# Side-chain changes in a minibinder for an MGS-like domain

The target was the MGS-like domain of the carbamoyl phosphate synthase large chain from Beutenbergia cavernae.

Target sequence: GGLPTSGRVFVSVADRDKRSIVFPVARLVELGFEILATTGTADVLRRYGIDSRVVRKASDGRGPDGELTVVDLITAGEIDMVVNTPNGQGARADGYDIRTATTAADKPIVTTTQQFAAAVLGIEAIRRGPFAVASLQEHDAARAAR

Starting binder sequence: ETFAESMKRQVKENHDNLDKDQRKLLQALIKETEQAVAAGDKATAGMLADQIYFFFKFFLKRNQ

Folding the sequences together gives this model.
């Protein structure tokens, strides 16, 4: 489906991409999205003051108290967009279940940092509406004053 | 004063209102901006400048 304008975004990226996704994730947080992430990605986001909900990988199975995996959440319609970049051939195998479930749920899936940046720009443009001009003028005035 | 010099000063002036990792991120983006300017890559420099402005606003707001 199309890009969400609100909801929950799951982020799990290769180590090389973890710094580069901080900017687009921060922009989603400013728009009111909830961020879900695997442990490694969540740890990086936390260093920059970005809260996220840590979710279980499909390979970890459900928790001892029935805690759902990310694949369970995707299948249940609880995740509105998935950001999952591959970490070589190994990452391709690990991410297969996530990408397959996301496609089956008809939700957008982003597999590169460039796609992620573009998706966030698109979401911002949708949310901006008829009042975006005033906000841009205020931003430009503040930049010019510095 | 160049954009990079101005942003370096802003990181220093806001030292106590930014966490260590936040300052490192801003400093890395400022350095990348200097490199893009030196290479004549105005598009990259502009994108990096917008990121730096966003992160200053984002971090200072959230650290309150």
């Amino acid at each position: 489906g199309g890009l969400p304008t609100s909801g929950r975004v799951f982020v799990s990226v290769a180590d090389r991409d973890k710094r580069s996704i901080v900017f687009p994730v921060a922009r989603l947080v400013e728009l009111g999205f909830e961020i879900l992430a695997t442990t490694g990605t969540a740890d990086v986001l936390r260093r920059y003051g970005i809260d996220s909900r840590v979710v279980r990988k499909a390979s970890d199975g459900r928790g001892p108290d029935g805690e759902l995996t990310v694949v369970d959440l995707i299948t249940a319609g609880e995740i509105d967009m998935v950001v999952n970049t591959p970490n070589g051939q190994g990452a391709r195998a690990d991410g297969y279940d996530i990408r397959t479930a996301t496609t089956a749920a008809d939700k957008p899936i982003v597999t590169t940092t460039q796609q992620f940046a573009a998706a966030v720009l698109g979401i911002e443009a949708i949310r901006r509406g008829p009042f975006a001009v005033a906000s841009l003028q205020e931003h430009d005035a503040a930049r010019a004053a510095r | 004063e160049t954009f990079a010099e101005s942003m370096k000063r802003q990181v220093k002036e806001n030292h106590d209102n930014l966490d260590k990792d936040q300052r490192k991120l801003l400093q890395a983006l400022i350095k990348e901006t200097e490199q893009a300017v030196a290479a004549g890559d105005k598009a990259t420099a502009g994108m990096l400048a917008d990121q730096i402005y966003f992160f200053f606003k984002f971090f200072l707001k959230r650290n309150q």

Every structure and outcome described here came from a prediction, and none from an experiment.

## D21Y

Predicted effect on affinity, D21Y: strongly detrimental. In the starting design, which served as the parent, D21 on the binder's second helix rested against target R47. Tyrosine replaced a small acid, a natural partner for arginine, with a large neutral ring. The variant could not be placed reliably on the target, so its contacts were unknown, and it was set aside.

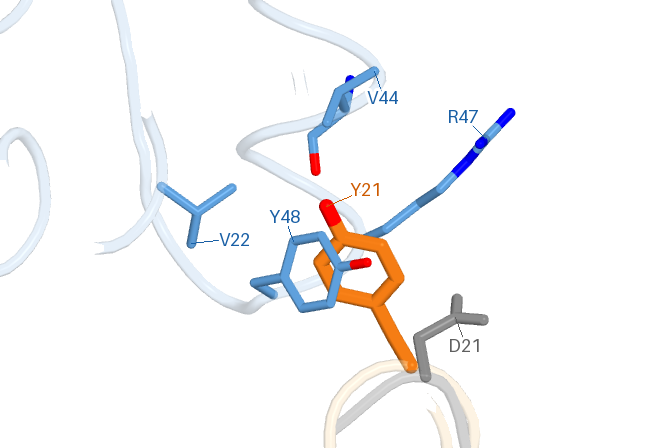
D21Y overlaid on the parent's pose near target V22, V44, R47 and Y48, with the old side chain gray, the new one orange and target residues blue. Here and below, any dashes link polar atoms that lie close in one sampled model; the description keeps to bonds found in a majority of the models.

## L25F and F58L

According to the prediction, L25F with F58L made the binder much worse at holding the target. Binder L25, on helix 2, had leaned on target Y48, while F58, on helix 3, covered target A26, V29, E30 and I50. No dependable complex emerged. Crowding at position 25 or poorer coverage at 58 could have been responsible, and neither change was kept.

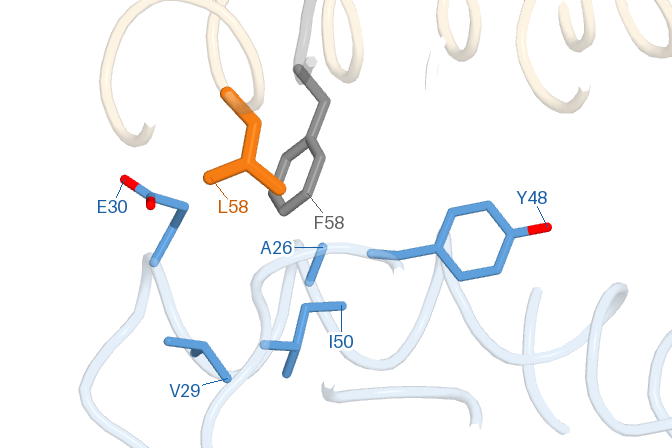
F58L beside target A26, V29, E30, Y48 and I50.

## D50Y and F54L

Here's what D50Y and F54L did to this binder: they sharply lowered predicted affinity. Both sat on helix 3, where D50 had no consistent partner and F54 lay across target F23, A26, R27 and E30. Losing that broad ring seemed the likelier cause, but the changes came together and the variant's placement was uncertain. The parent stood.

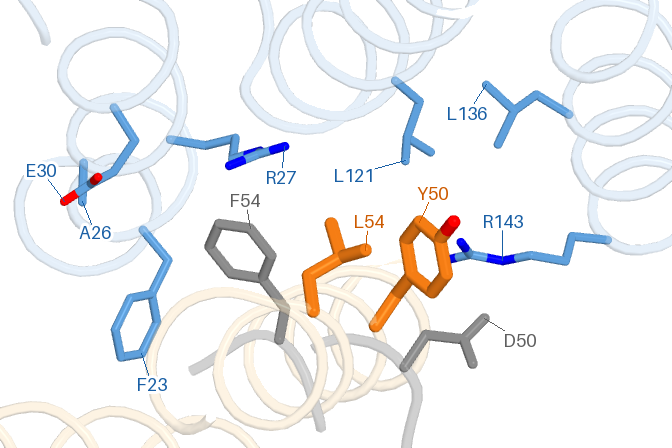
F54L and D50Y with target F23, A26, R27, E30, L121, L136 and R143.

## D21W

The expected effect of D21W on affinity was severely detrimental. Like tyrosine, tryptophan added bulk and removed the negative charge beside target R47, and it too left the binder without a credible position. Both aromatic variants were discarded without revealing whether size or charge mattered more.

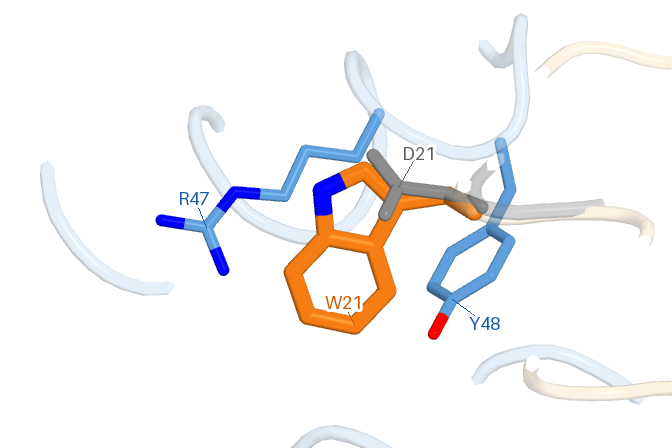
D21W superimposed on the parent's pose, with target R47 and Y48.

## D21V and Q51L

The prediction was that D21V with Q51L left the binder far less able to hold the target. Binder D21 had met target R47, and Q51, on helix 3, had met target F23. Both polar side chains became hydrocarbon, and no trustworthy arrangement resulted. Valine's small size hinted that bulk was not the only issue at position 21, although Q51L clouded that inference. The pair was dropped.

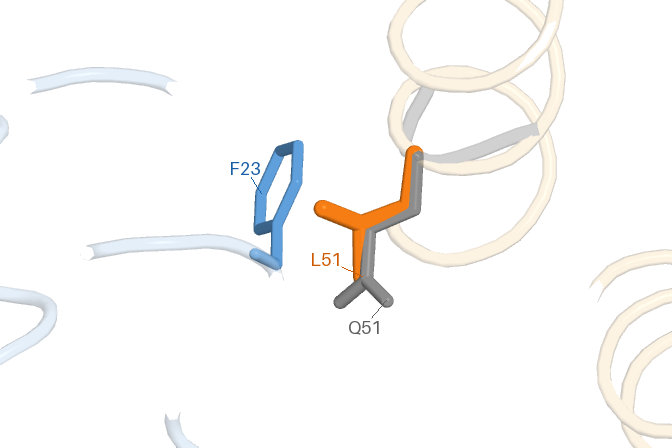
Q51L laid onto the parent's pose next to target F23.

## K24D and F55L

Here's what K24D and F55L did together: they greatly raised computed affinity. On binder helix 3, F55 had contacted target V22 and F23. The smaller L55 kept only F23, while binder L25 gained a contact with target V22, suggesting that the hydrophobic side chains had settled differently.

Position 24, on helix 2, had no lasting target contact before or after. Reversing its charge might still have helped at a distance, since this face of the target carried several arginines. Neither change could be credited alone, and the variant carrying both became the parent.

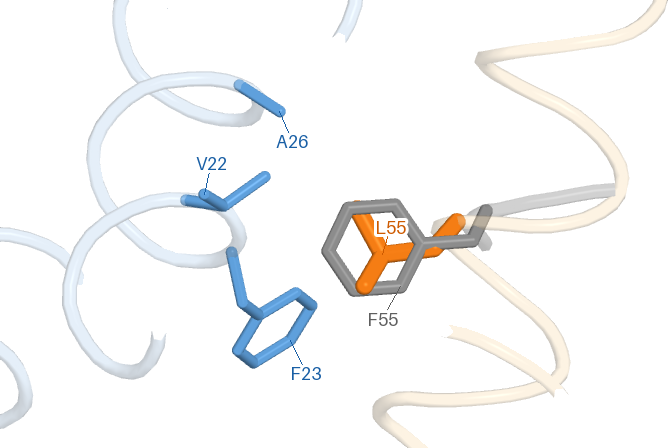
F55L with target V22, F23 and A26.

## D21W and K61Y

Modelled effect on affinity, D21W with K61Y: strongly detrimental. In the new parent, binder D21 touched target R47 and Y48 and formed a salt bridge with the arginine. On helix 3, K61 formed a salt bridge with target E30. Neutral aromatic rings could reproduce neither charge pair, which plausibly explained why no convincing complex was found. The parent was retained.

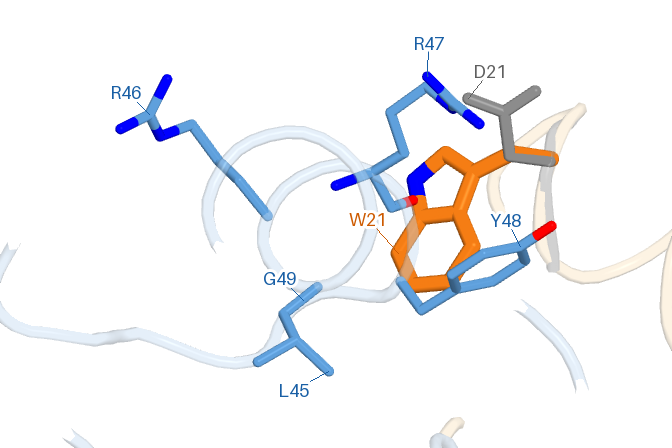
D21W overlaid on the parent's pose, with target L45, R46, R47, Y48 and G49.

## T44S

According to the prediction, T44S made the binder better at holding the target. Neither threonine nor serine at this helix 3 position engaged the target consistently. The change kept a hydroxyl and removed a methyl group, but the contacts did not explain the gain. S44 joined D24 and L55 in the parent.

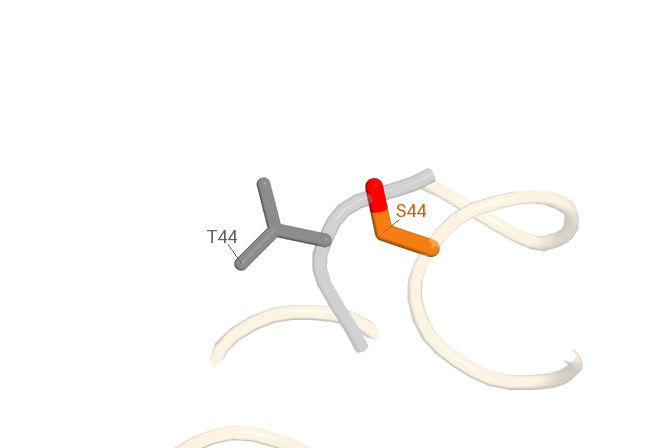
T44S, with no target residue near enough to be drawn.

## Q51A

Here's what Q51A did to this binder: it cut predicted affinity steeply. Alanine still touched target F23, as glutamine had, but offered the ring much less surface. Elsewhere, binder Q22 lost its hydrogen bond to the backbone of target Y48. Shortening one side chain may therefore have shifted how the whole binder sat, a reason to look beyond the changed residue. Q51 stayed.

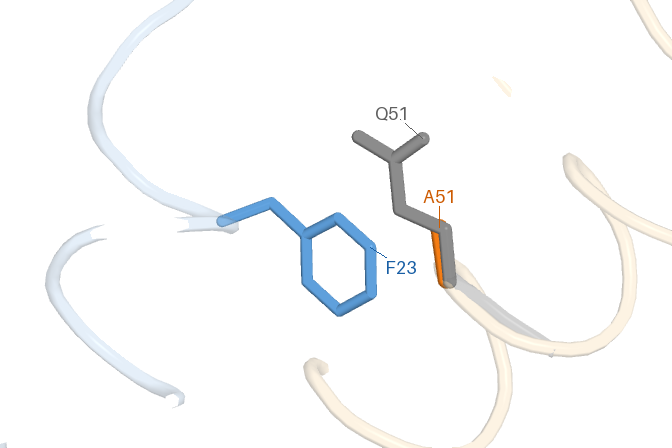
Q51A beside target F23, with the parent laid onto the variant's pose.

## A28V and F54H

The computed effect of A28V with F54H on affinity was highly detrimental. Position 28, on binder helix 2, only grazed target R19 with either side chain. H54 kept contact with target F23 and R27 and made a hydrogen bond to E30, but no longer reached A26. Binder K61 also lost its salt bridge to target E30.

The new hydrogen bond may have been a poor trade for nonpolar coverage and a charge pair, though a cost from A28V could not be excluded. Both changes were dropped.

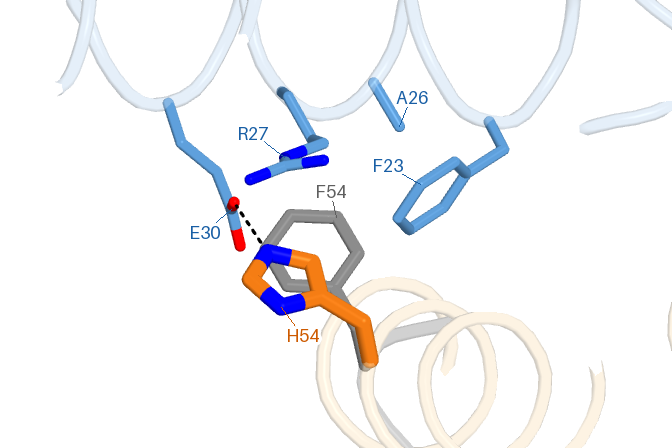
F54H among target F23, A26, R27 and E30.

## Q27L and Q35A

By the prediction, Q27L with Q35A made the binder no better or worse at holding the target. These helix 2 positions lacked any regular target contact, whether polar or nonpolar, which was consistent with so little difference. The parent kept its glutamines.

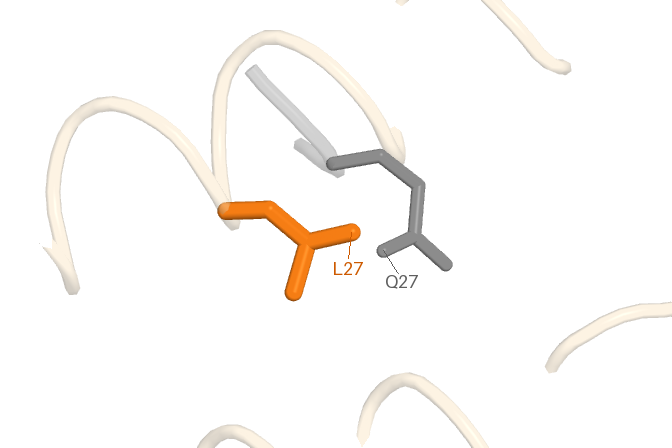
Q27L, with no target residue within drawing distance.

## D19L and L55F

Here's what D19L and L55F did to this binder: they left expected affinity about unchanged. In a binder loop, D19 had brushed target R47, and L19 extended that light contact to Y48 and G49. Restored F55 touched target V22 as well as F23, while binder L25 and F59 both lost V22.

Coverage of that valine thus seemed to pass between side chains. The result also cautioned against crediting F55L alone for the earlier large gain, although D19L might have masked a cost here. The parent was unchanged.

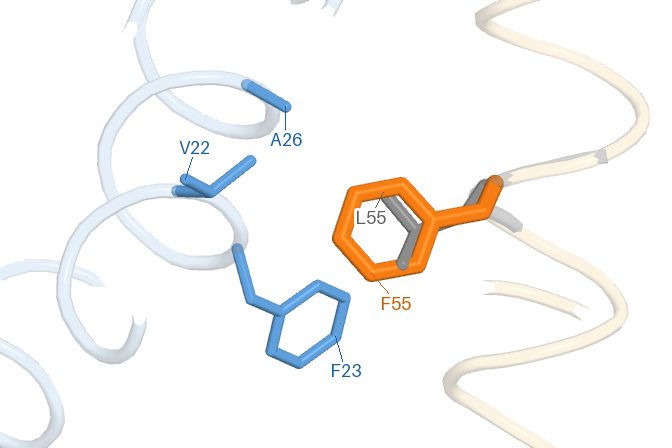
L55F with target V22, F23 and A26, the parent superimposed on the variant's pose.

## L25V

Predicted effect on affinity, L25V: severely detrimental. Binder L25 had reached target R19, V22 and Y48, whereas valine retained R19 and Y48 but missed V22. Valine is also hydrophobic, but it is shorter and branches next to the backbone, which suits helices less well. Reach probably mattered here, and leucine was kept.

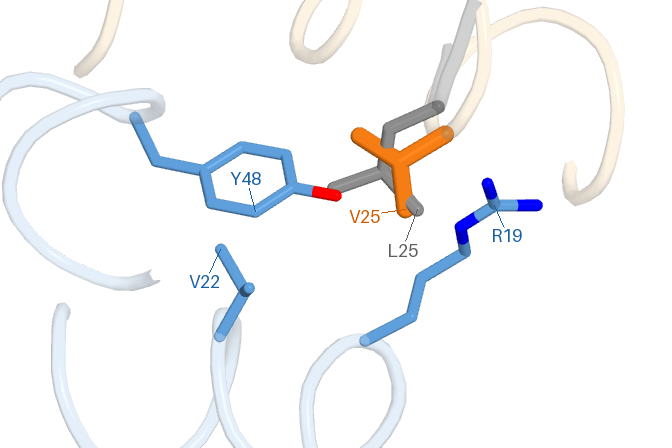
L25V facing target R19, V22 and Y48.

## Q51Y and F59Y

According to the prediction, Q51Y with F59Y made the binder far worse at holding the target. On binder helix 3, Q51 had lain against target F23, and F59 against target V22 and Y48. The variant's binding geometry was unresolved. A ring might have crowded position 51, or the added hydroxyl at 59 might have lacked a polar partner. Neither change was carried forward.

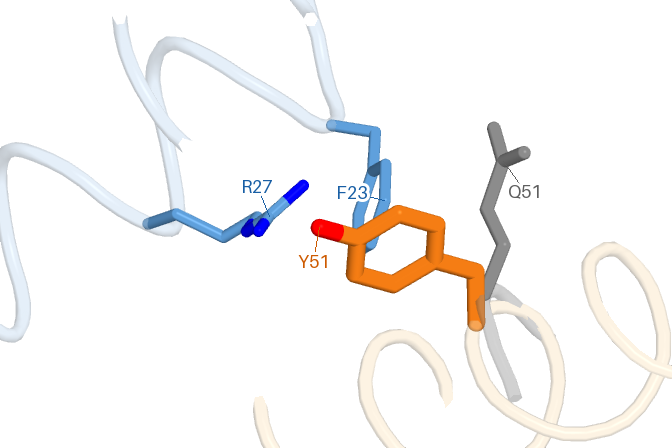
Q51Y placed on the parent's pose near target F23 and R27.

## F59N

Here's what F59N did to this binder: it greatly lowered modelled affinity. The phenylalanine had supplied a broad nonpolar face to target V22 and Y48, which a short, polar asparagine was unlikely to replace. No reliable complex was available to check that reading, but this single change showed how much the prediction depended on position 59. F59 remained.

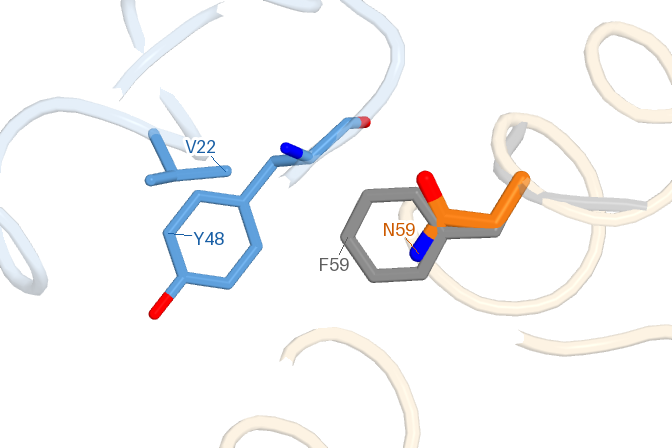
F59N overlaid on the parent's pose, with target V22 and Y48.

## D21L

The expected effect of D21L on affinity was strongly detrimental. Leucine preserved the contacts with target R47 and Y48 but lost the salt bridge to R47. Because leucine roughly resembles aspartate in shape, this was the clearest sign that charge mattered. That inference also fitted the tyrosine, tryptophan and valine variants, all of which removed the acid. D21 was retained.

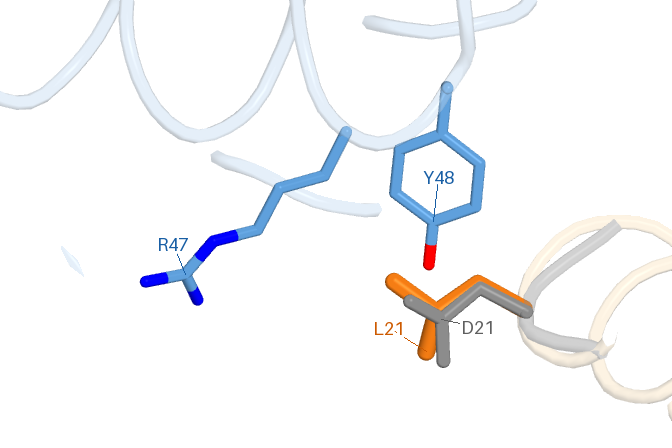
D21L beside target R47 and Y48, with the parent laid onto the variant's pose.

## F54V

In the prediction, F54V made the binder much poorer at holding the target. Valine reached only target F23, giving up A26, R27 and E30. Unlike the earlier leucine and histidine variants, this one isolated position 54. All three fitted a need for a large nonpolar ring able to span neighbouring turns of the target helix. The parent kept F54.

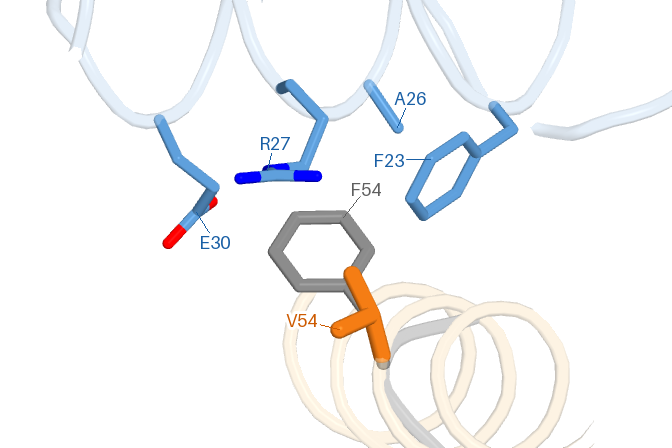
F54V with target F23, A26, R27 and E30.

## D19L and A28D

Here's what D19L and A28D did to this binder: they raised predicted affinity. Where binder D19 had skimmed target R47, L19 lightly touched R46, R47, Y48 and G49. Binder D28, like the alanine before it, made only glancing contact with target R19.

An acid near that arginine might have added attraction, though no salt bridge appeared, and leucine might have covered the interface rim better. D19L had never been tested alone, so the credit could not be divided. Both changes were kept.

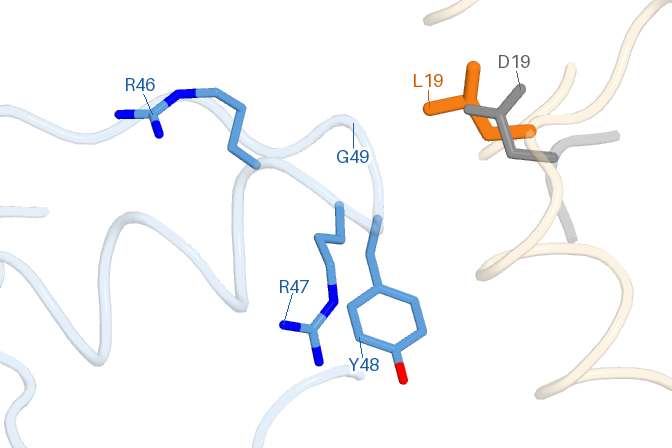
D19L alongside target R46, R47, Y48 and G49.

## The design with D19L, K24D, A28D, T44S and F55L

This variant was the best of the series. Its interface was modelled with confidence, and it was predicted to bind far better than the starting design.

Final binder sequence: ETFAESMKRQVKENHDNLLKDQRDLLQDLIKETEQAVAAGDKASAGMLADQIYFLFKFFLKRNQ

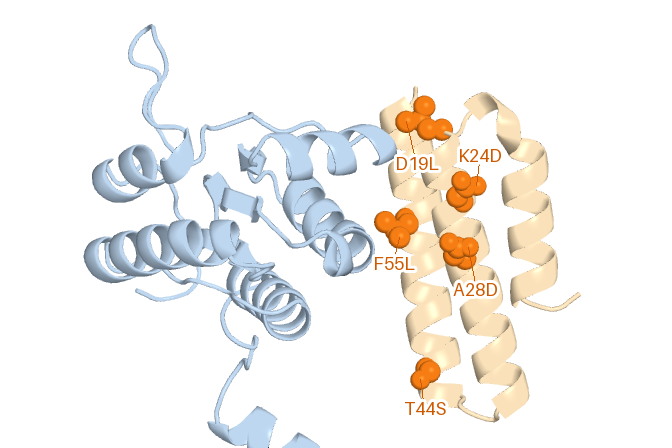
The whole final complex, with the target pale blue, the binder pale orange and side chains that differ from the start as orange spheres.

## What this target wanted from a binder

The predictions favored a largely nonpolar centre built from binder helices 2 and 3. Phenylalanine at 54 spanned target F23, A26, R27 and E30, phenylalanine at 59 covered target V22 and Y48, and leucine at 25 reached target R19, V22 and Y48. Binder F58 covered target A26, V29, E30 and I50, although its importance was never tested separately. Against target F23, glutamine was the preferred residue at binder position 51, while 55 appeared able to take leucine or phenylalanine.

Around that centre, the favored designs matched charges, pairing binder D21 with target R47 and binder K61 with target E30. The evidence was strongest for the acid at 21. In the final complex, binder R62 also formed a salt bridge with target D51 and a hydrogen bond to the backbone of target G49, while binder Q22 bonded to the backbone of target Y48. Neither of those binder positions was varied.

The predictions argued against removing the charge at 21, shortening 25 or 51, or putting smaller or more polar residues at 54 and 59. They left more room at the binder's periphery, where the best design carried L19, D24, D28 and S44, though the contacts offered little explanation for those preferences.